Side-chain substitutions in a minibinder against a DUF4440 domain-containing protein

This site on a DUF4440 domain-containing protein from Alphaproteobacteria poses a mixed chemical problem. Aromatic and aliphatic side chains, spread over helices, strands and loops, lie among aspartates, a lysine and an arginine, so a binder has to cover nonpolar surface while accommodating charges of both signs. All structures and binding effects described here are computed, not measured.

Target sequence: MIAYRHTVAILLAVCGPVSAAVHDETEQAPCPGPILASNAEVERYTRTSEDDWAKSVATSDTSVVERILADDLLWVFDGQVLDKTAAVAAAADGPGPFLSNVPNDVQVRFFGTTAVAQGSETWTKRDGRRGKFIWTDTWVGRRGCWQIVAAQDTVVPLAP

Starting binder, 76 residues: SLYRLGKDYFEAGIAAAPGNKKLEKTWKKVQHNFLKFLKYAWAGNDKDDKKKAEKYFKKHKKAVKKLQKLAEKALA

Co-folded model of the target and the binder:
Amino acid sequence: MIAYRHTVAILLAVCGPVSAAVHDETEQAPCPGPILASNAEVERYTRTSEDDWAKSVATSDTSVVERILADDLLWVFDGQVLDKTAAVAAAADGPGPFLSNVPNDVQVRFFGTTAVAQGSETWTKRDGRRGKFIWTDTWVGRRGCWQIVAAQDTVVPLAP
Amino acid sequence: SLYRLGKDYFEAGIAAAPGNKKLEKTWKKVQHNFLKFLKYAWAGNDKDDKKKAEKYFKKHKKAVKKLQKLAEKALA
Repeated sequence: MIAYRHTVAILLAVCGPVSAAVHDETEQAPCPGPILASNAEVERYTRTSEDDWAKSVATSDTSVVERILADDLLWVFDGQVLDKTAAVAAAADGPGPFLSNVPNDVQVRFFGTTAVAQGSETWTKRDGRRGKFIWTDTWVGRRGCWQIVAAQDTVVPLAP
Repeated sequence: SLYRLGKDYFEAGIAAAPGNKKLEKTWKKVQHNFLKFLKYAWAGNDKDDKKKAEKYFKKHKKAVKKLQKLAEKALA
């Protein structure tokens, strides 16, 4: 409903200074993954991590999203903006309807301390339905700690 | 996210009123409706699945609003 988006925006507008305290804690947290120094290391890490995330969709493993998603993640999924807390809850629920979620090749482009990863996944559900996600994830390196700060998924038809 | 906001309300409310059954029940509705939203959102572009995803997100939003009110009452 259109009213939901406006209602959410109004509720967010009254939010107080709590955000500053959360921001400070996030800046002090140790990196949950490796500290990386080169584009070659970052490309290998982002490719492997995207594959790991895709495979984890058919499991209950939360360790991948806990490692690779930034605390300030904005994740656009099915018309809603989610975050790391929501993504961890989704992963912890288990495989849900999926039998499999097979990742395809990931392309990575660098823009200084930002990297844009783009790829797709082909999935099969327990009820026999098949489909495909195509996605774009934005990675940022913060003192060598690379995490996803923005993500967007789109369901597309399988090729004929 | 709305899910994180609901979690924050639940945690604050239950800390102020441990064992409060209304808070616990409403938190489970927040979680349930969120996971149902995801289930149908992941189903693809099917029209019926899109309608169910929208339905469960509306229920999720309503449950978060109810949880907020219950938490505010517990903290009062």

Each mutant carries substitutions in the binder and is compared with the incumbent, the best design so far, from which it is made. The starting design is the first incumbent.

L38Q + W42K is predicted to destabilize the complex greatly. In the incumbent, L38 on binder helix 2 rests against target F77 and A90, while W42, in the following loop, meets target F77, F98 and F133 and forms a backbone hydrogen bond with target K125. The mutant cannot be placed reliably on the target. Polar side chains probably suit this aromatic patch poorly, although the two effects cannot be separated.

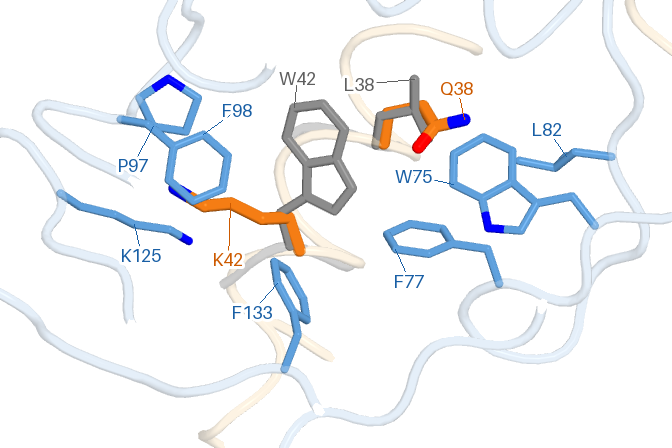
L38Q + W42K overlaid on the incumbent's pose, with old side chains in gray, new ones in orange and target residues, including F77, F98 and F133, in blue. Only one of the repeated predictions is pictured each time, with dashes for its possible hydrogen bonds; the text counts only contacts that most of the models share.

Y3R + A41L ranks far worse. Y3 on binder helix 1 lies along T85, A86 and A89 of a target helix, and binder A41 sits against target F77 and D78. No dependable binding mode emerges for the mutant. Arginine may be a poor replacement for a flat ring, or leucine may need more room than alanine's position offers.

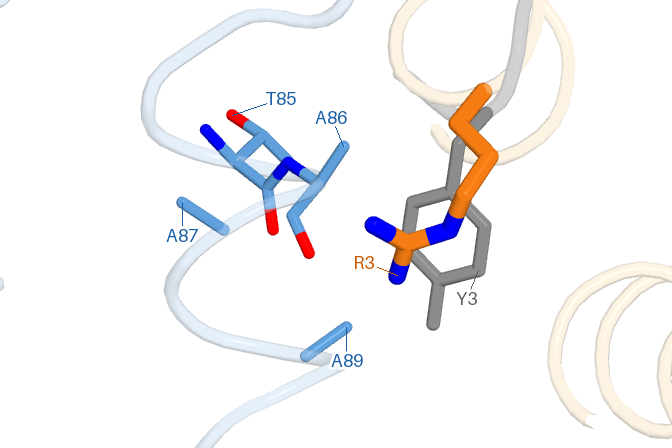
Y3R overlaid on the incumbent's pose, beside target T85, A86 and A89.

D49S is predicted to impair binding. It removes the carboxylate on binder helix 3 that forms a salt bridge with target R129, and the binder's placement becomes uncertain. Because the substitution stands alone, it suggests that this charge pair is useful and that a short, neutral serine cannot stand in for it.

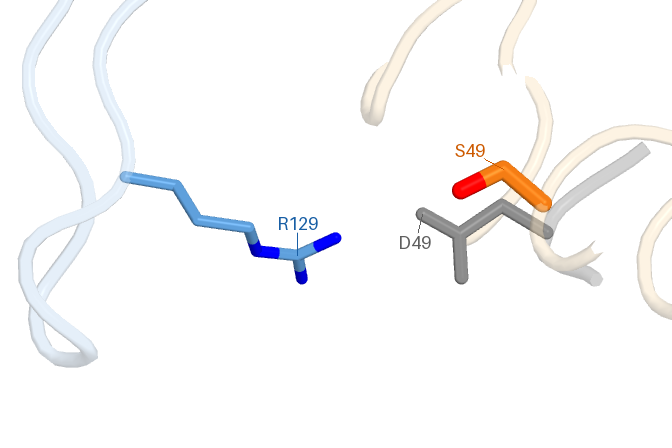
D49S superimposed on the incumbent's pose, with target R129.

With R4F + A41M, predicted binding is weaker. Binder R4 forms a salt bridge with target D83, which phenylalanine cannot do, and methionine puts a long side chain where alanine adjoins target F77 and D78. Lost charge or crowding could be responsible, but the mutant's geometry is too doubtful to tell.

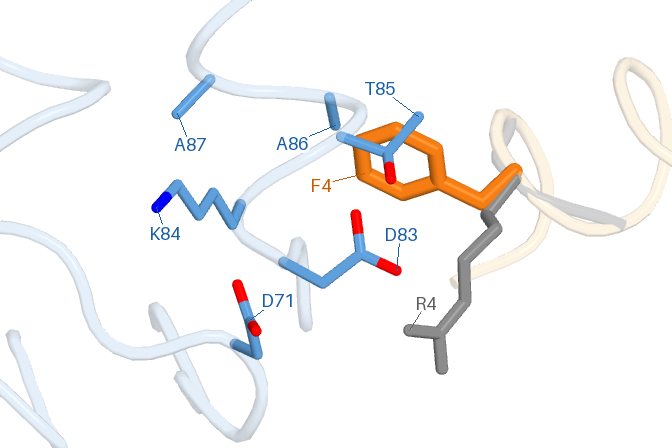
R4F laid onto the incumbent's pose, near target D71, D83 and T85.

Y3V + W42E is expected to reduce affinity sharply. The binder gives up both the ring along target T85, A86 and A89 and the indole among target F77, F98 and F133, and no convincing pose remains. Burying a carboxylate among phenylalanines is likely to be costly, though the valine may share the blame.

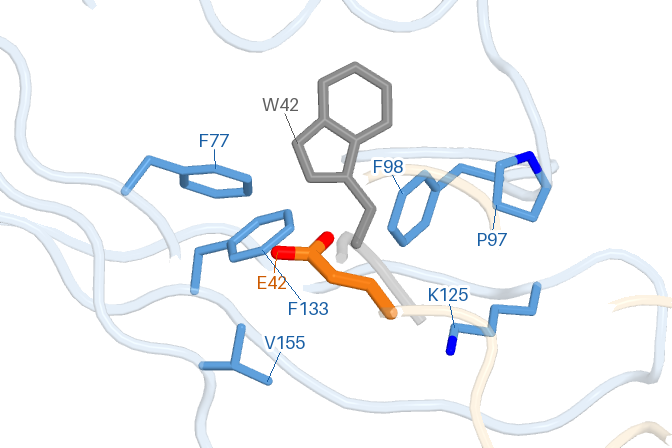
W42E with target F77, F98, K125 and F133.

F34D + K58L ranks worse than the incumbent. Binder F34 touches target L82 and A86, whereas binder K58 has no persistent contact with the target. The mutant's position is unresolved. A charge facing those nonpolar side chains is the more obvious suspect, since aspartate would shed water without gaining a partner there.

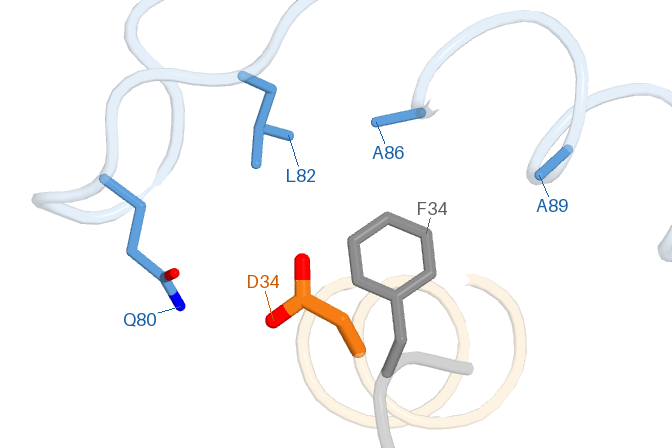
F34D with target Q80, L82, A86 and A89.

F34I + K58V leaves predicted binding about the same, and the incumbent is retained. The binder shifts, so that I34 meets target Q80 instead of L82 and A86, while V58 still has no regular partner. Binder Y3 leaves target T85 but gains contact with target L82 and a backbone hydrogen bond with target Q80. Binder S1 trades target L82 for Q80 and loses a hydrogen bond to target D83. The gains and losses appear to cancel.

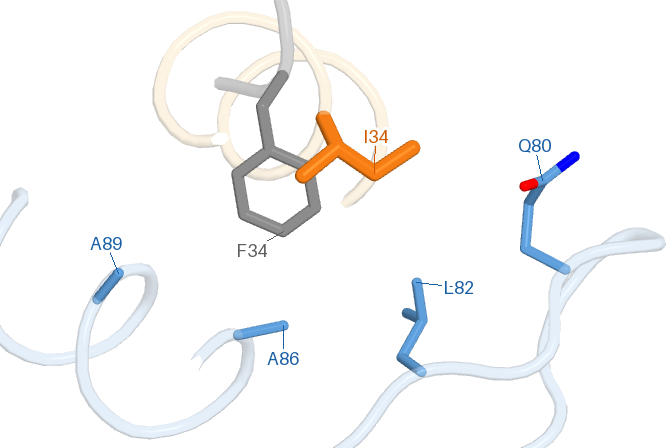
F34I with target Q80, L82, A86 and A89.

R4H + F57Q is predicted to destabilize the complex. Histidine, shorter than arginine and mostly neutral, is unlikely to preserve the salt bridge with target D83, and glutamine removes the ring that binder helix 3 sets against target Q80. Without a trustworthy model of the mutant complex, either loss is a plausible cause.

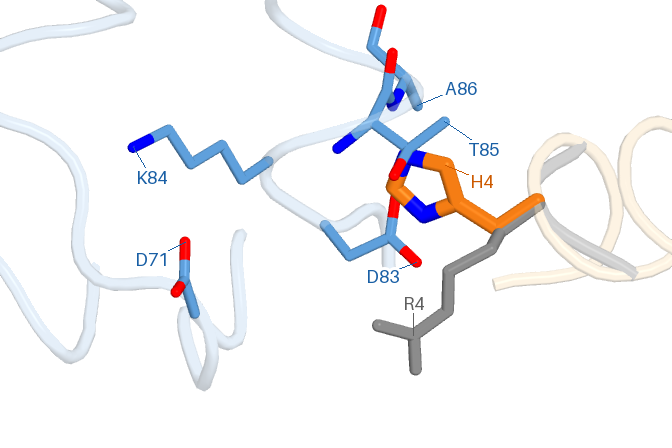
R4H overlaid on the incumbent's pose, near target D71, D83 and T85.

For W42V + K61R, predicted binding is weaker. Binder K61 makes no lasting target contact, and arginine conserves its charge, so suspicion falls on position 42. The mutant cannot be positioned with confidence, but valine, although nonpolar, is probably too small to span target F77, F98 and F133 as tryptophan does.

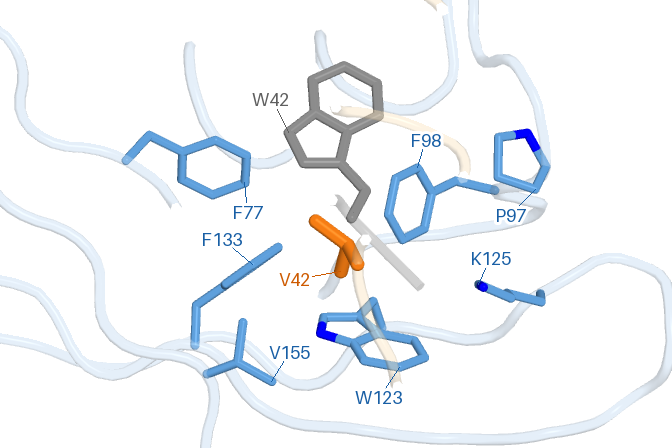
W42V with target F77, F98, W123 and F133.

S1M + A41W is expected to reduce affinity. Binder S1 touches target L82 and hydrogen-bonds to target D83. Methionine lacks its hydroxyl, tryptophan adds considerable bulk beside target F77 and D78, and the resulting pose is unreliable. Leucine, methionine and tryptophan at binder position 41 all accompany losses, which hints at limited space, although none is tested alone.

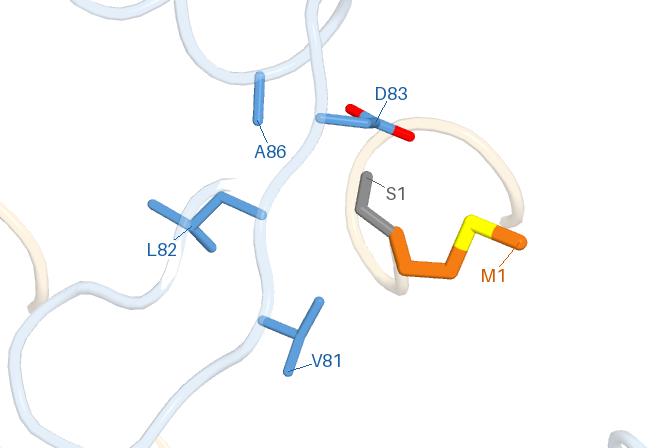
S1M superimposed on the incumbent's pose, with target V81, L82 and D83.

F37W is predicted to stabilize the complex greatly, and this mutant becomes the incumbent. On binder helix 2, phenylalanine already contacts target D78 and Q80. Tryptophan keeps those contacts, extends to target L82 and adds a hydrogen bond to D78. Elsewhere, binder N45 comes against target P157. The indole seems well matched to this partly polar spot because it combines a broader nonpolar face with an NH donor that phenylalanine lacks.

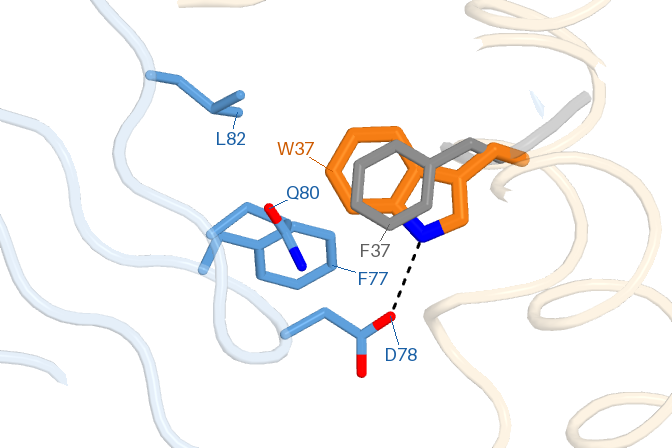
F37W with target F77, D78, Q80 and L82.

R4H + W37R ranks far worse than the new incumbent. In that design, binder R4 lies against target D83 and T85, and W37 engages target D78, Q80 and L82. The mutant has no well-defined pose. Arginine could in principle pair with D78, but it probably cannot replace the indole's packing. The histidine, which also appears in an earlier unfavorable pair, may contribute.

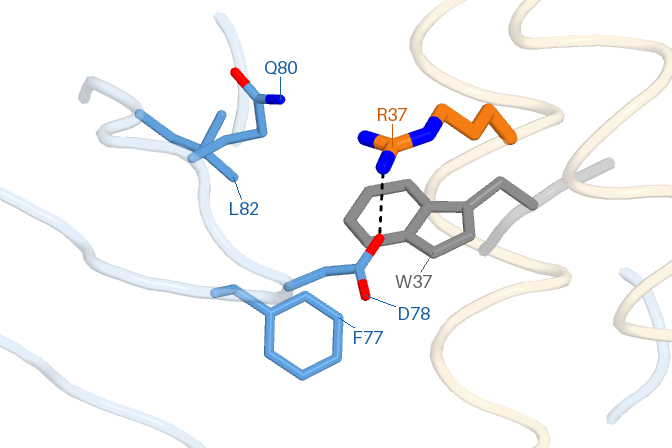
W37R with target F77, D78, Q80 and L82.

Y3T is predicted to impair binding severely. Tyrosine covers target T85, A86 and A89, whereas threonine keeps no steady hold on the target. Nearby, binder S1 loses its hydrogen bonds to target D83, and binder R4 leaves target T85. New contacts, including a salt bridge from R4 to target D83, do not compensate. The ring plausibly seats the binder's whole N-terminal end on the small side chains of this target helix.

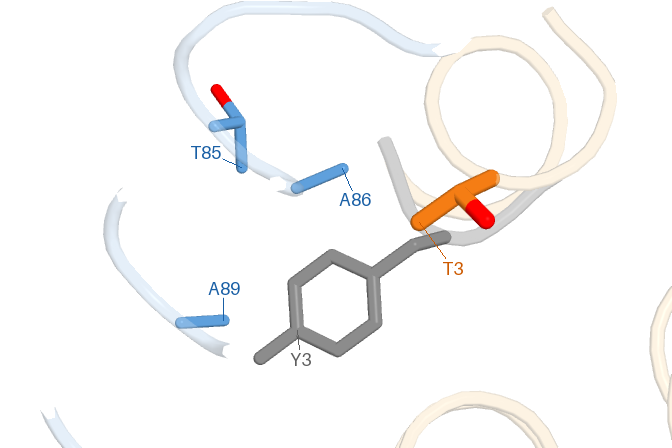
Y3T with target T85, A86 and A89.

D46T + K50R is expected to enhance affinity, and both substitutions are carried forward. In the binder loop, D46 forms a salt bridge with target R129, which threonine replaces with simple packing. On helix 3, K50 has no consistent partner, but R50 forms a salt bridge with target D78. Binder N45 loses contact with target P157, and binder D49 loses a salt bridge with target K125. The new guanidinium–carboxylate pair may outweigh these losses, but neither substitution is isolated.

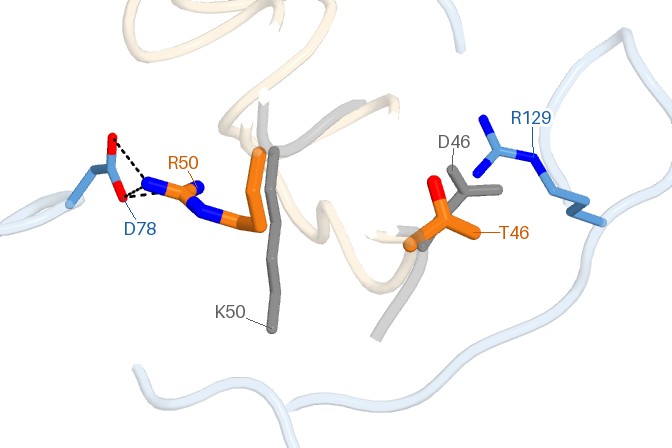
D46T + K50R with target D78 and R129.

With L38F + N45I, predicted binding is stronger, and the mutant takes over as incumbent. Binder F38 retains leucine's contacts with target F77 and A90 and also reaches target W75 and L82. In the loop, N45 only grazes the target around W123, R129 and V155, whereas I45 settles against V155. Binder A43 also gains contact with target F133. Fuller nonpolar packing is a reasonable explanation, with the share of each substitution unknown.

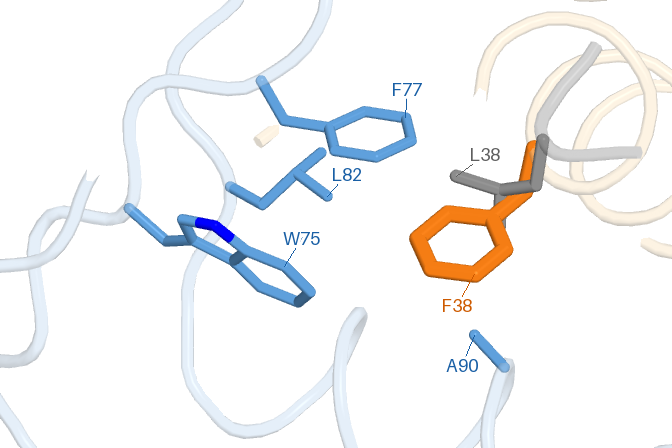
L38F with target W75, F77, L82 and A90.

A43V + A53R is predicted to destabilize the complex. At binder position 43, valine stays against target F98 and W123 but loses target F133, and it touches target K125 without alanine's backbone hydrogen bond. On helix 3, A53 scarcely reaches target D78, while R53 forms a salt bridge with it, but the bridge from binder R50 to D78 disappears. Binder W42 loses its backbone hydrogen bond to K125 and I45 leaves target V155, although binder K39 gains target G96 and P97. Valine may displace a closely fitted loop, while arginine may merely exchange one salt bridge for another.

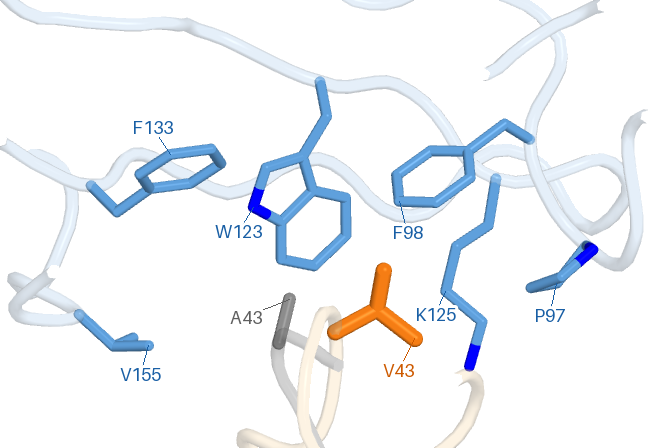
A43V with target F98, W123, K125 and F133.

Y3Q ranks worse, so the incumbent stands. Glutamine maintains contact with target A86 but gives up tyrosine's contacts with target T85 and A89. Taken with the threonine result, this suggests that the position needs a broad ring, which neither a short branched side chain nor a flexible polar one supplies.

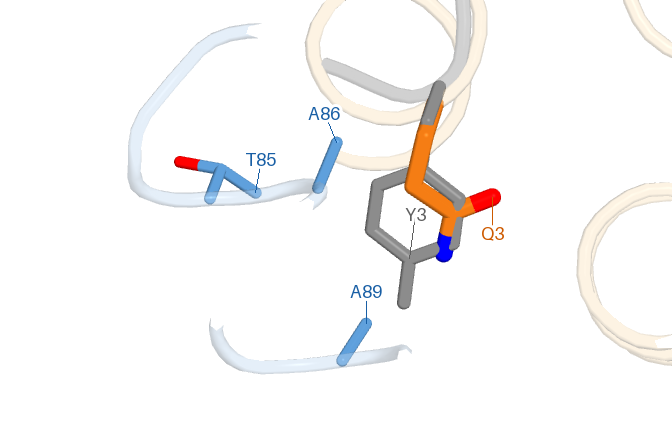
Y3Q with target T85, A86 and A89.

The best design overall carries F37W + L38F + N45I + D46T + K50R. It ranks far better than the starting design, and its interface is modelled with confidence.

Final sequence: SLYRLGKDYFEAGIAAAPGNKKLEKTWKKVQHNFLKWFKYAWAGITKDDRKKAEKYFKKHKKAVKKLQKLAEKALA

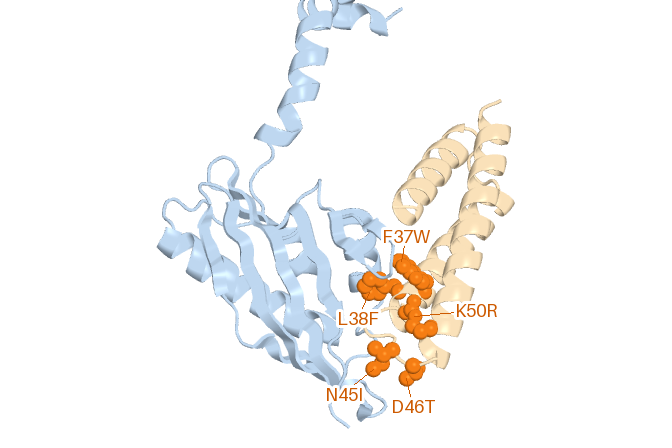
The final complex, with the target in pale blue, the binder in pale orange and the side chains that differ from the start as orange spheres.

The predictions favor a binder that presents large aromatic side chains from helix 2 and the following loop. Tryptophan at position 37 has the clearest support, covering target F77, Q80 and L82 while hydrogen-bonding to target D78. Binder F38 fits against target W75, F77, L82 and A90, and binder W42 spans target V57, F77, F98 and F133. Nonpolar F34 and I45 extend the binder's coverage to target A86 and V155, respectively. On helix 1, tyrosine is preferred at position 3, against target T85, A86 and A89. Alanine appears to suit binder positions 41 and 43, though that evidence comes from paired substitutions.

Around this core, the predictions favor matched polar partners: binder S1 and R4 at target D83, binder T46 and D49 at target R129, and binder R50 at target D78. They argue against replacing the interface aromatics with small, polar or charged side chains, enlarging the closely fitted alanines, or removing the charge at position 49. An added salt bridge offers no evident advantage when existing charge pairs and the loop's backbone hydrogen bonds to target K125 are lost along with it.